Student: The site on this target, ribosome association toxin RatA from a Deltaproteobacteria bacterium, features a phenylalanine on a greasy loop. How does a 64-residue minibinder engage it?

Target: MLGTPGAWTPAASAEVLDDPWQIVSTRSRGGVEMSVYVEAQKKPGRPAFRIETSLEASPPAAAATLMEAMLESKEAMAGERRRLIERTDREALVHTYVDLPLMFSDREVAIRVRHTDDLATGTHRIDWVDENEALPPVGDGVLRLATEGYWEFRPSGGRSSATYVTRAEVGGSLPDALSDRLMRTQAVDTVKRLQRLLEERGRTHVAGPPPRALATSEHDNE

Starting binder: MTEEEREELIDEMAEALSKIASLLSLPGDEDNSDFKKKKVKEIKELLKSNPDFSSFLSKLEKEE

Predicted structure:
């Protein structure tokens, strides 16, 4: 009696929601694991990528290091530059431009970057969104990116559990599959770069709280 | 298109795509030339796996 469809009708009516993220890869490099996800739901534009990882720095150290790096001027080299346009205590406007070979339109973007923290949780967040309207009118042969994303750093044993989400529209006639792979690769490289910056700048956790001492003496040894 | 012309095109595209990706990267990688060369090589592999390479290239030519 396979003709009793009602037996599986409840399952069909109950399942509507899809997971907003789809796992793409899990990798380990330098002893650090990354879980890489792509946006599963179809939306206008290209999908976002999300990376879950851990960092060998506290949330405030990771956020400060990231903010420093995002605001640093890039010296012109092979037609690439980055300039800080505006800076306040918690925000910045950064302009990046790349000069491309004659067969390709040049690319540029202005991003507004903001740092916030949540004292209740110890969470630090760096987010950005493109703000190309802050630039002069676009020049001939230049395309502007649309981009947005964030980092979130959460306390984890004196170190950080980190989420990185990024999305971009790079313009031009780039095939969707190639654009998505370029963005996935760039997201992974960005996480590796932050890990390297934390080490280079001496921001890595040297020693965590002793696990046993922390667990046994907090309340008794006032 | 000759094999030589195709390889030259792939090289130019890989360098352009690497520069576009650099707009989204963290600065401070300029002292790591091996890392940059590896990135361009990875993009070349992505381009070579694209079956519509010639069509894609025509769309990347400068247009407003």
């Amino acid at each position: 009696m396979l003709g009793t469809p009602g037996a599986w009708t409840p399952a069909a009516s109950a399942e509507v929601l899809d997971d907003p993220w789809q796992i793409v890869s899990t990798r380990s490099r330098g002893g650090v694991e990354m879980s890489v996800y792509v946006e599963a739901q179809k939306k206008p534009g290209r999908p976002a990528f999300r990376i879950e990882t851990s960092l060998e720095a506290s949330p405030p150290a990771a956020a400060a290091t990231l903010m420093e790096a995002m605001l640093e001027s890039k010296e012109a080299m092979a037609g690439e530059r980055r300039r800080l346009i505006e800076r306040t205590d918690r925000e910045a406007l950064v302009h990046t431009y790349v000069d491309l070979p004659l067969m390709f339109s040049d690319r540029e973007v202005a991003i507004r970057v903001r740092h916030t923290d949540d004292l209740a949780t110890g969470t630090h967040r760096i987010d950005w969104v493109d703000e190309n309207e802050a630039l002069p009118p676009v020049g001939d042969g230049v395309l502007r990116l649309a981009t947005e994303g964030y980092w979130e750093f959460r306390p984890s044993g004196g170190r950080s559990s980190a989420t990185y989400v990024t999305r971009a529209e790079v313009g031009g006639s780039l095939p969707d599959a190639l654009s998505d792979r370029l963005m996935r690769t760039q997201a992974v490289d960005t996480v590796k770069r932050l890990q390297r910056l934390l080490e280079e700048r001496g921001r890595t956790h040297v020693a965590g709280p002793p696990p046993r001492a922390l667990a046994t003496s907090e309340h008794d040894n006032e | 298109m000759t094999e030589e012309e195709r390889e030259e095109l792939i090289d130019e595209m890989a360098e352009a795509l690497s520069k576009i990706a650099s707009l989204l990267s963290l600065p401070g990688d300029e002292d790591n030339s091996d890392f940059k060369k590896k990135k361009v090589k990875e993009i070349k592999e992505l381009l070579k796996s694209n079956p519509d390479f010639s069509s894609f290239l025509s769309k990347l030519e400068k247009e407003e």

Tutor: Binder helix 1 lies against that residue, F104, and reaches the target's strands. The following loop and helix 2 meet a target helix, while helix 3 touches nearby loops. All structures and effects here are computed predictions, judged at the interface, rather than measurements.

Student: What do binder changes L46→W and L60→W do?

Tutor: Predicted binding holds steady. W46 keeps the leucine's contacts with target L178 and R181, and W60 stays on target F104, so the larger rings find no new partners.

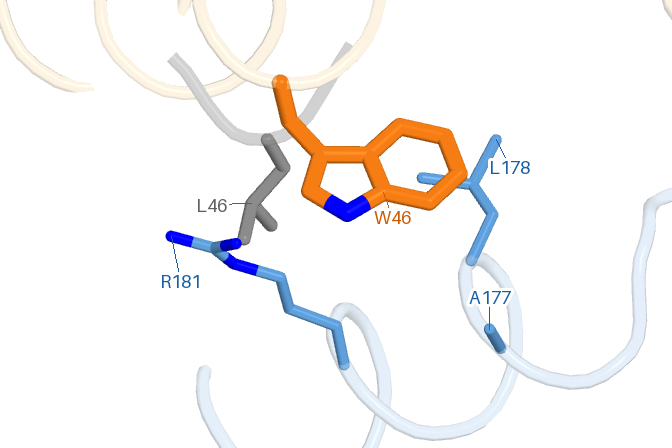
L46→W beside target A177, L178 and R181, with the old side chain gray, the new one orange and target residues blue. Only one of the repeated predictions is pictured each time, with dashes for its possible hydrogen bonds; only those that persist from model to model count as bonds in the text.

Student: And D29→E with F56→M?

Tutor: The mutant ranks about level with the parent sequence. In the loop, E29 keeps a salt bridge to target R196 but loses the one to R193. M56 still covers target P175 and L178, letting go of L174.

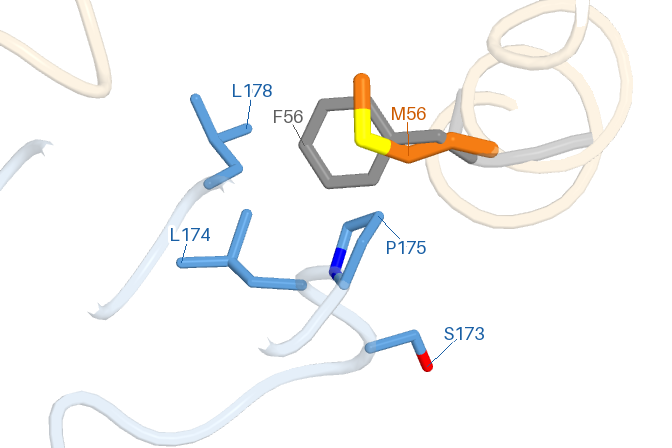
F56→M near target L174, P175 and L178.

Student: What about L23→F and L47→K?

Tutor: Predicted affinity falls. On the target's strands, F23 trades Y97 and R107 for E108 and V109, while K47 loses the leucine's contact with target L178. The ring may crowd its neighbors, or the charge may suit a greasy patch poorly; either could be responsible.

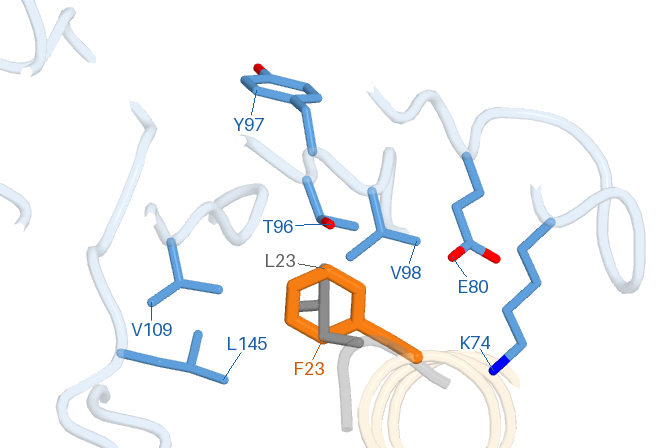
L23→F among target T96, Y97, V98, V109 and L145.

Student: L26→V with E63→Q?

Tutor: Predicted binding is essentially unchanged. The shorter valine keeps target L66 but loses T190, R193 and L194, while binder S25 gains a hydrogen bond to T190, perhaps compensating. Position 63 only grazes the target either way.

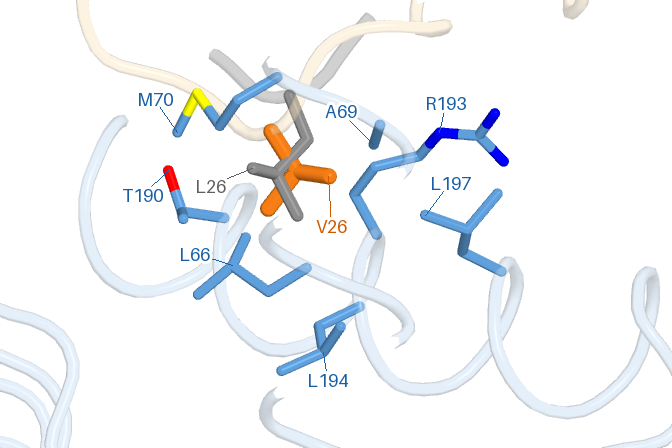
L26→V near target L66, T190, R193 and L194.

Student: How do A16→K and K19→H fare?

Tutor: They rank worse, and the complex cannot be placed with confidence. Previously A16 rests on target F104, and K19 lies against L100 and hydrogen-bonds to the backbone of A78 and D99. A charge beside F104 could be costly, but without a reliable structure that is a guess.

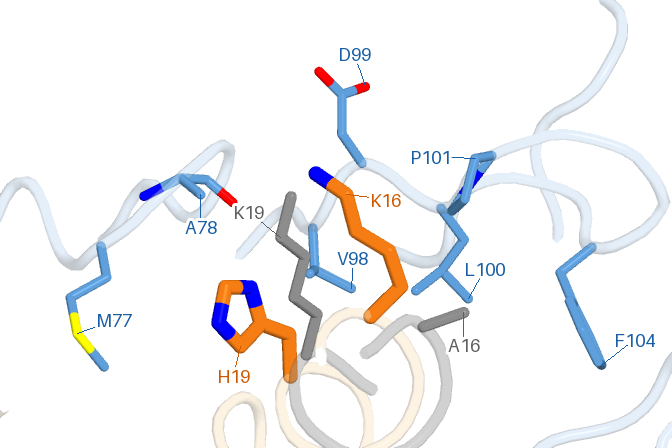
A16→K and K19→H near target A78, D99, L100 and F104.

Student: F35→Y and K59→E?

Tutor: The pair is expected to make little difference. Either ring at 35 only brushes target D189, and E59 gives up the lysine's contact with target S173. The starting sequence remains the parent sequence.

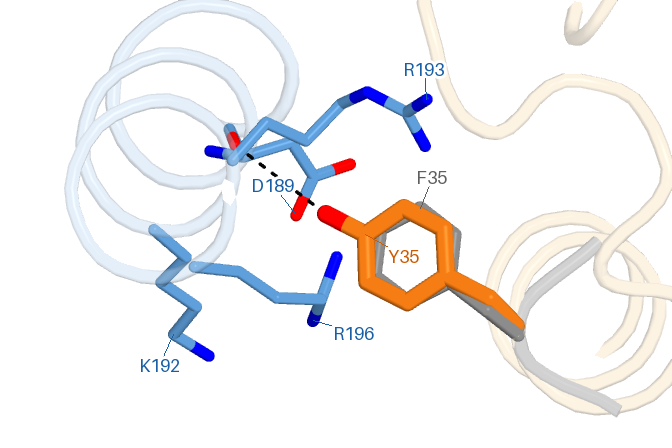
F35→Y near target D189 and R196.

Student: What happens with K39→M?

Tutor: Predicted binding is far stronger, and this becomes the parent sequence. The helix 2 lysine hydrogen-bonds to target Q186, whereas methionine packs against L182 and T185. An uncharged, flexible chain probably suits that surface because it can be buried without stripping water from a charge. Elsewhere, binder S25 and the backbone of L26 gain hydrogen bonds to target R193, though D29 loses its salt bridge to R196.

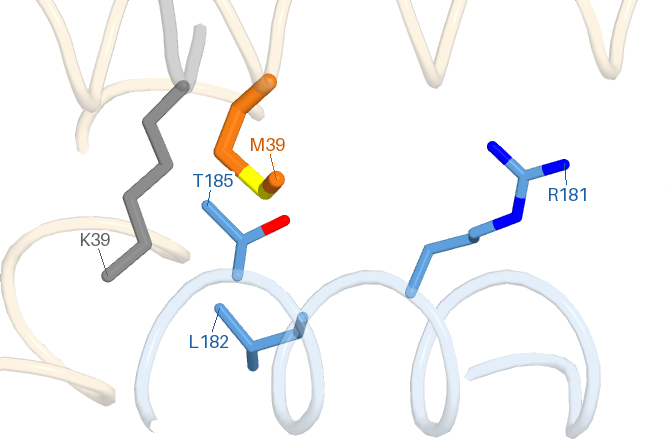
K39→M beside target R181, L182 and T185, with the old binder overlaid on the new pose.

Student: With M39 in place, what does L23→A do?

Tutor: Predicted affinity stays about the same. Leucine nestles against target T96, Y97, V98, R107 and L145, and alanine hardly reaches that surface. The contacts don't explain why losing so much costs so little.

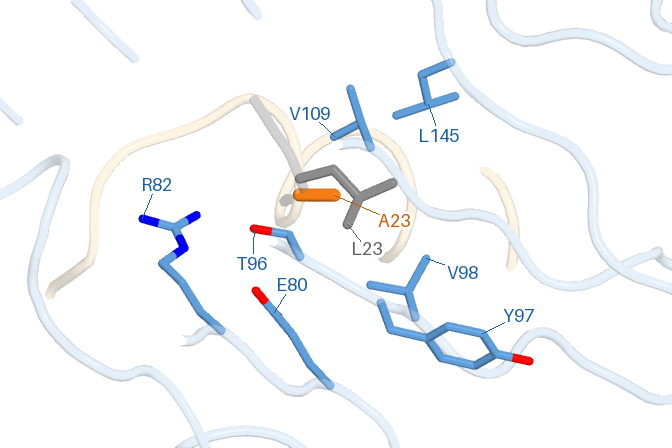
L23→A facing target T96, Y97, V98 and L145.

Student: S22→R together with E64→Q?

Tutor: The ranking hardly moves. R22 forms a salt bridge with target E80 but also approaches the positive R193, so attraction and repulsion may cancel. At the binder's tip, Q64 settles on target M103.

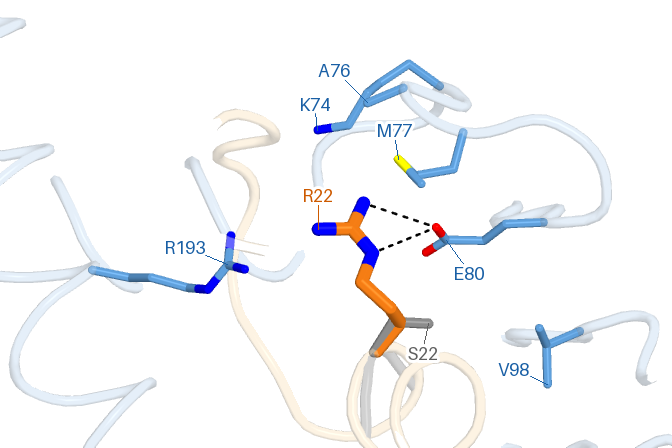
S22→R near target E80 and R193.

Student: And E30→D?

Tutor: It is predicted to bind about as well. The shorter acid loses the salt bridge to target R196 and only skims R193. That pairing seems to be worth little, perhaps because water competes for it.

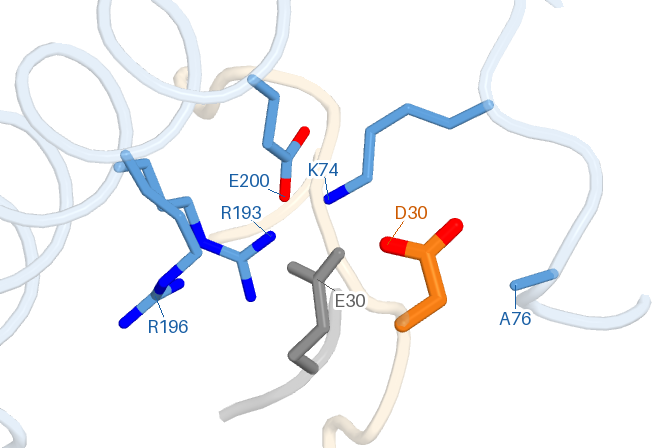
E30→D near target R193 and R196.

Student: What of A16→W and L60→V?

Tutor: No real shift in affinity is predicted. W16 keeps target F104 and exchanges P101 for L100 and L174, while V60 moves from target M103 to F104. A large ring evidently fits at 16, at least in this pairing.

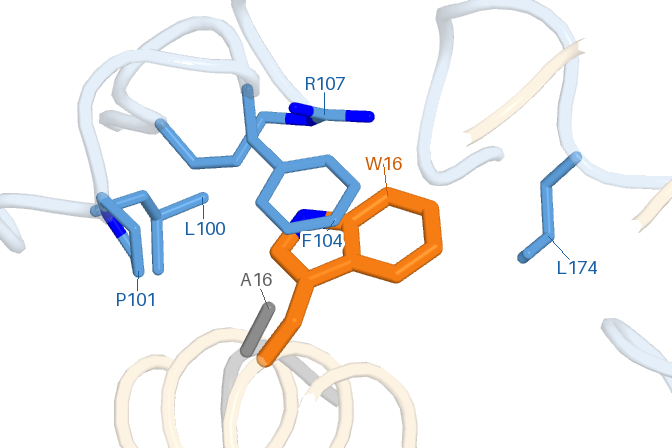
A16→W among target L100, P101, F104 and L174.

Student: A16→F with L17→I?

Tutor: Predicted binding is weaker. F16 meets target L100, F104 and R107, and I17 retains target L174, L178 and L182. Farther away, binder L26 loses target A69 and binder F35 loses L182. Since tryptophan fits at 16, bulk alone is an unlikely cause. Isoleucine's branching near the backbone may disturb helix 1, but neither change appears alone.

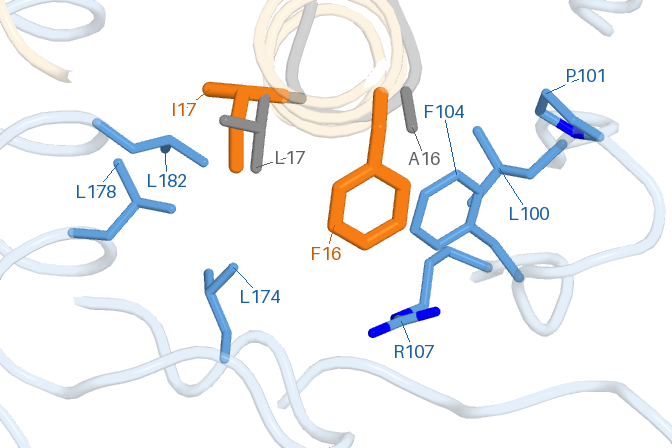
A16→F and L17→I near target L100, F104, R107, L174, L178 and L182.

Student: How about E12→D?

Tutor: It ranks alongside the parent sequence. Both acids sit at the fringe of target M103 and F104, so shortening the chain removes little.

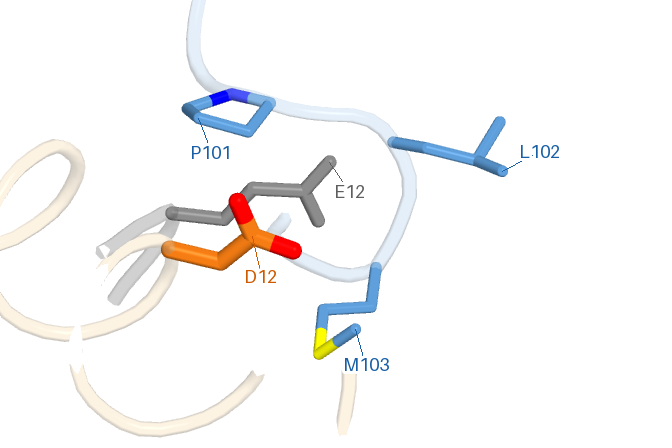
E12→D near target P101, L102 and M103.

Student: And K19→S?

Tutor: This is expected to neither help nor hurt. Serine gives up the packing on target V98 and L100 and the hydrogen bond to D99's backbone, so the lysine appears dispensable.

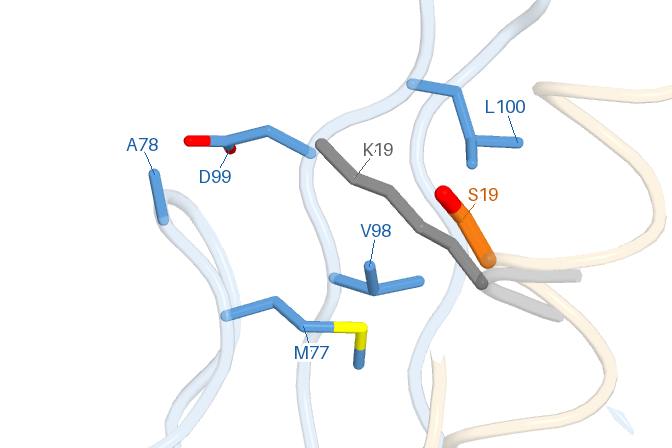
K19→S beside target V98, D99 and L100.

Student: What do N50→D and E64→M do?

Tutor: Predicted affinity rises, and both carry forward into the parent sequence. Position 50 only grazes target A177 before and after. E64 has no lasting partner, whereas M64 lies against target M103. Nonpolar packing is a plausible cause, but Q64 also reaches M103 in a mutant with no gain, and D50 may contribute.

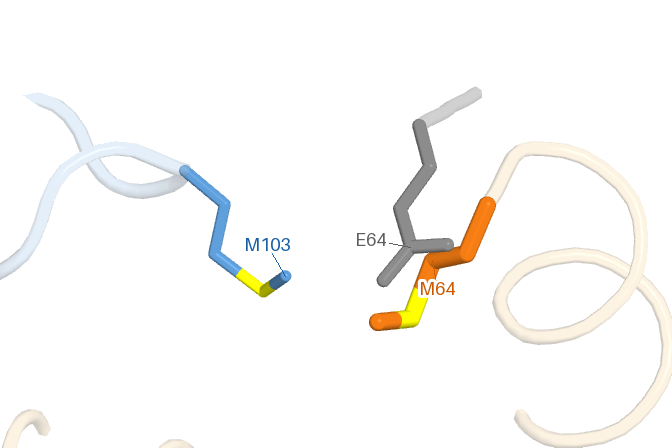
E64→M beside target M103, with the old binder overlaid on the new pose.

Student: G28→I with E30→S?

Tutor: Predicted binding stays level. I28 leans on target R193, while binder S25 loses its hydrogen bond there. S30 sheds both the salt bridge to target R196 and an unfavorable approach to D189, so gains and losses may offset.

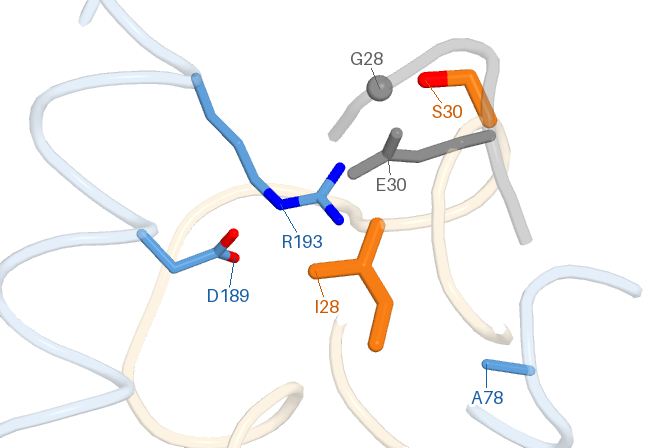
G28→I and E30→S near target A78, D189 and R193, with the old binder overlaid on the new pose.

Student: Which design ranks best overall?

Tutor: The one carrying K39→M, N50→D and E64→M. It is predicted to bind far better than the start, with a confidently modelled interface.

Final binder: MTEEEREELIDEMAEALSKIASLLSLPGDEDNSDFKKKMVKEIKELLKSDPDFSSFLSKLEKEM

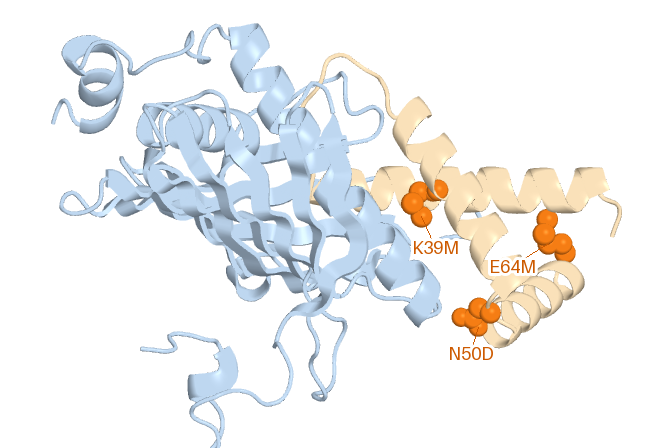
The whole final complex, with the target pale blue, the binder pale orange and side chains that differ from the start as orange spheres.

Student: So what does this target want from a binder?

Tutor: The predictions favor nonpolar coverage, most clearly methionine at binder position 39 against target L182 and T185. They also favor M64 on target M103, in company with D50.

Helix 1 supplies much of the remaining interface: M13 and A16 on target F104, L17 on L174, L178 and L182, I20 on L100 and V170, and L24 on L145 and M183. Binder L26 sits between the target's helices, and F35 and L46 flank M39. These are all hydrophobic, though several are never varied, and smaller side chains are tolerated at 23 and 26.

Extra bulk at 46 and 60 brings no predicted benefit, and altering salt bridges at 22, 29 and 30 matters little. The predictions argue against lysine at 39 and against the pairs F23 with K47, K16 with H19, and F16 with I17.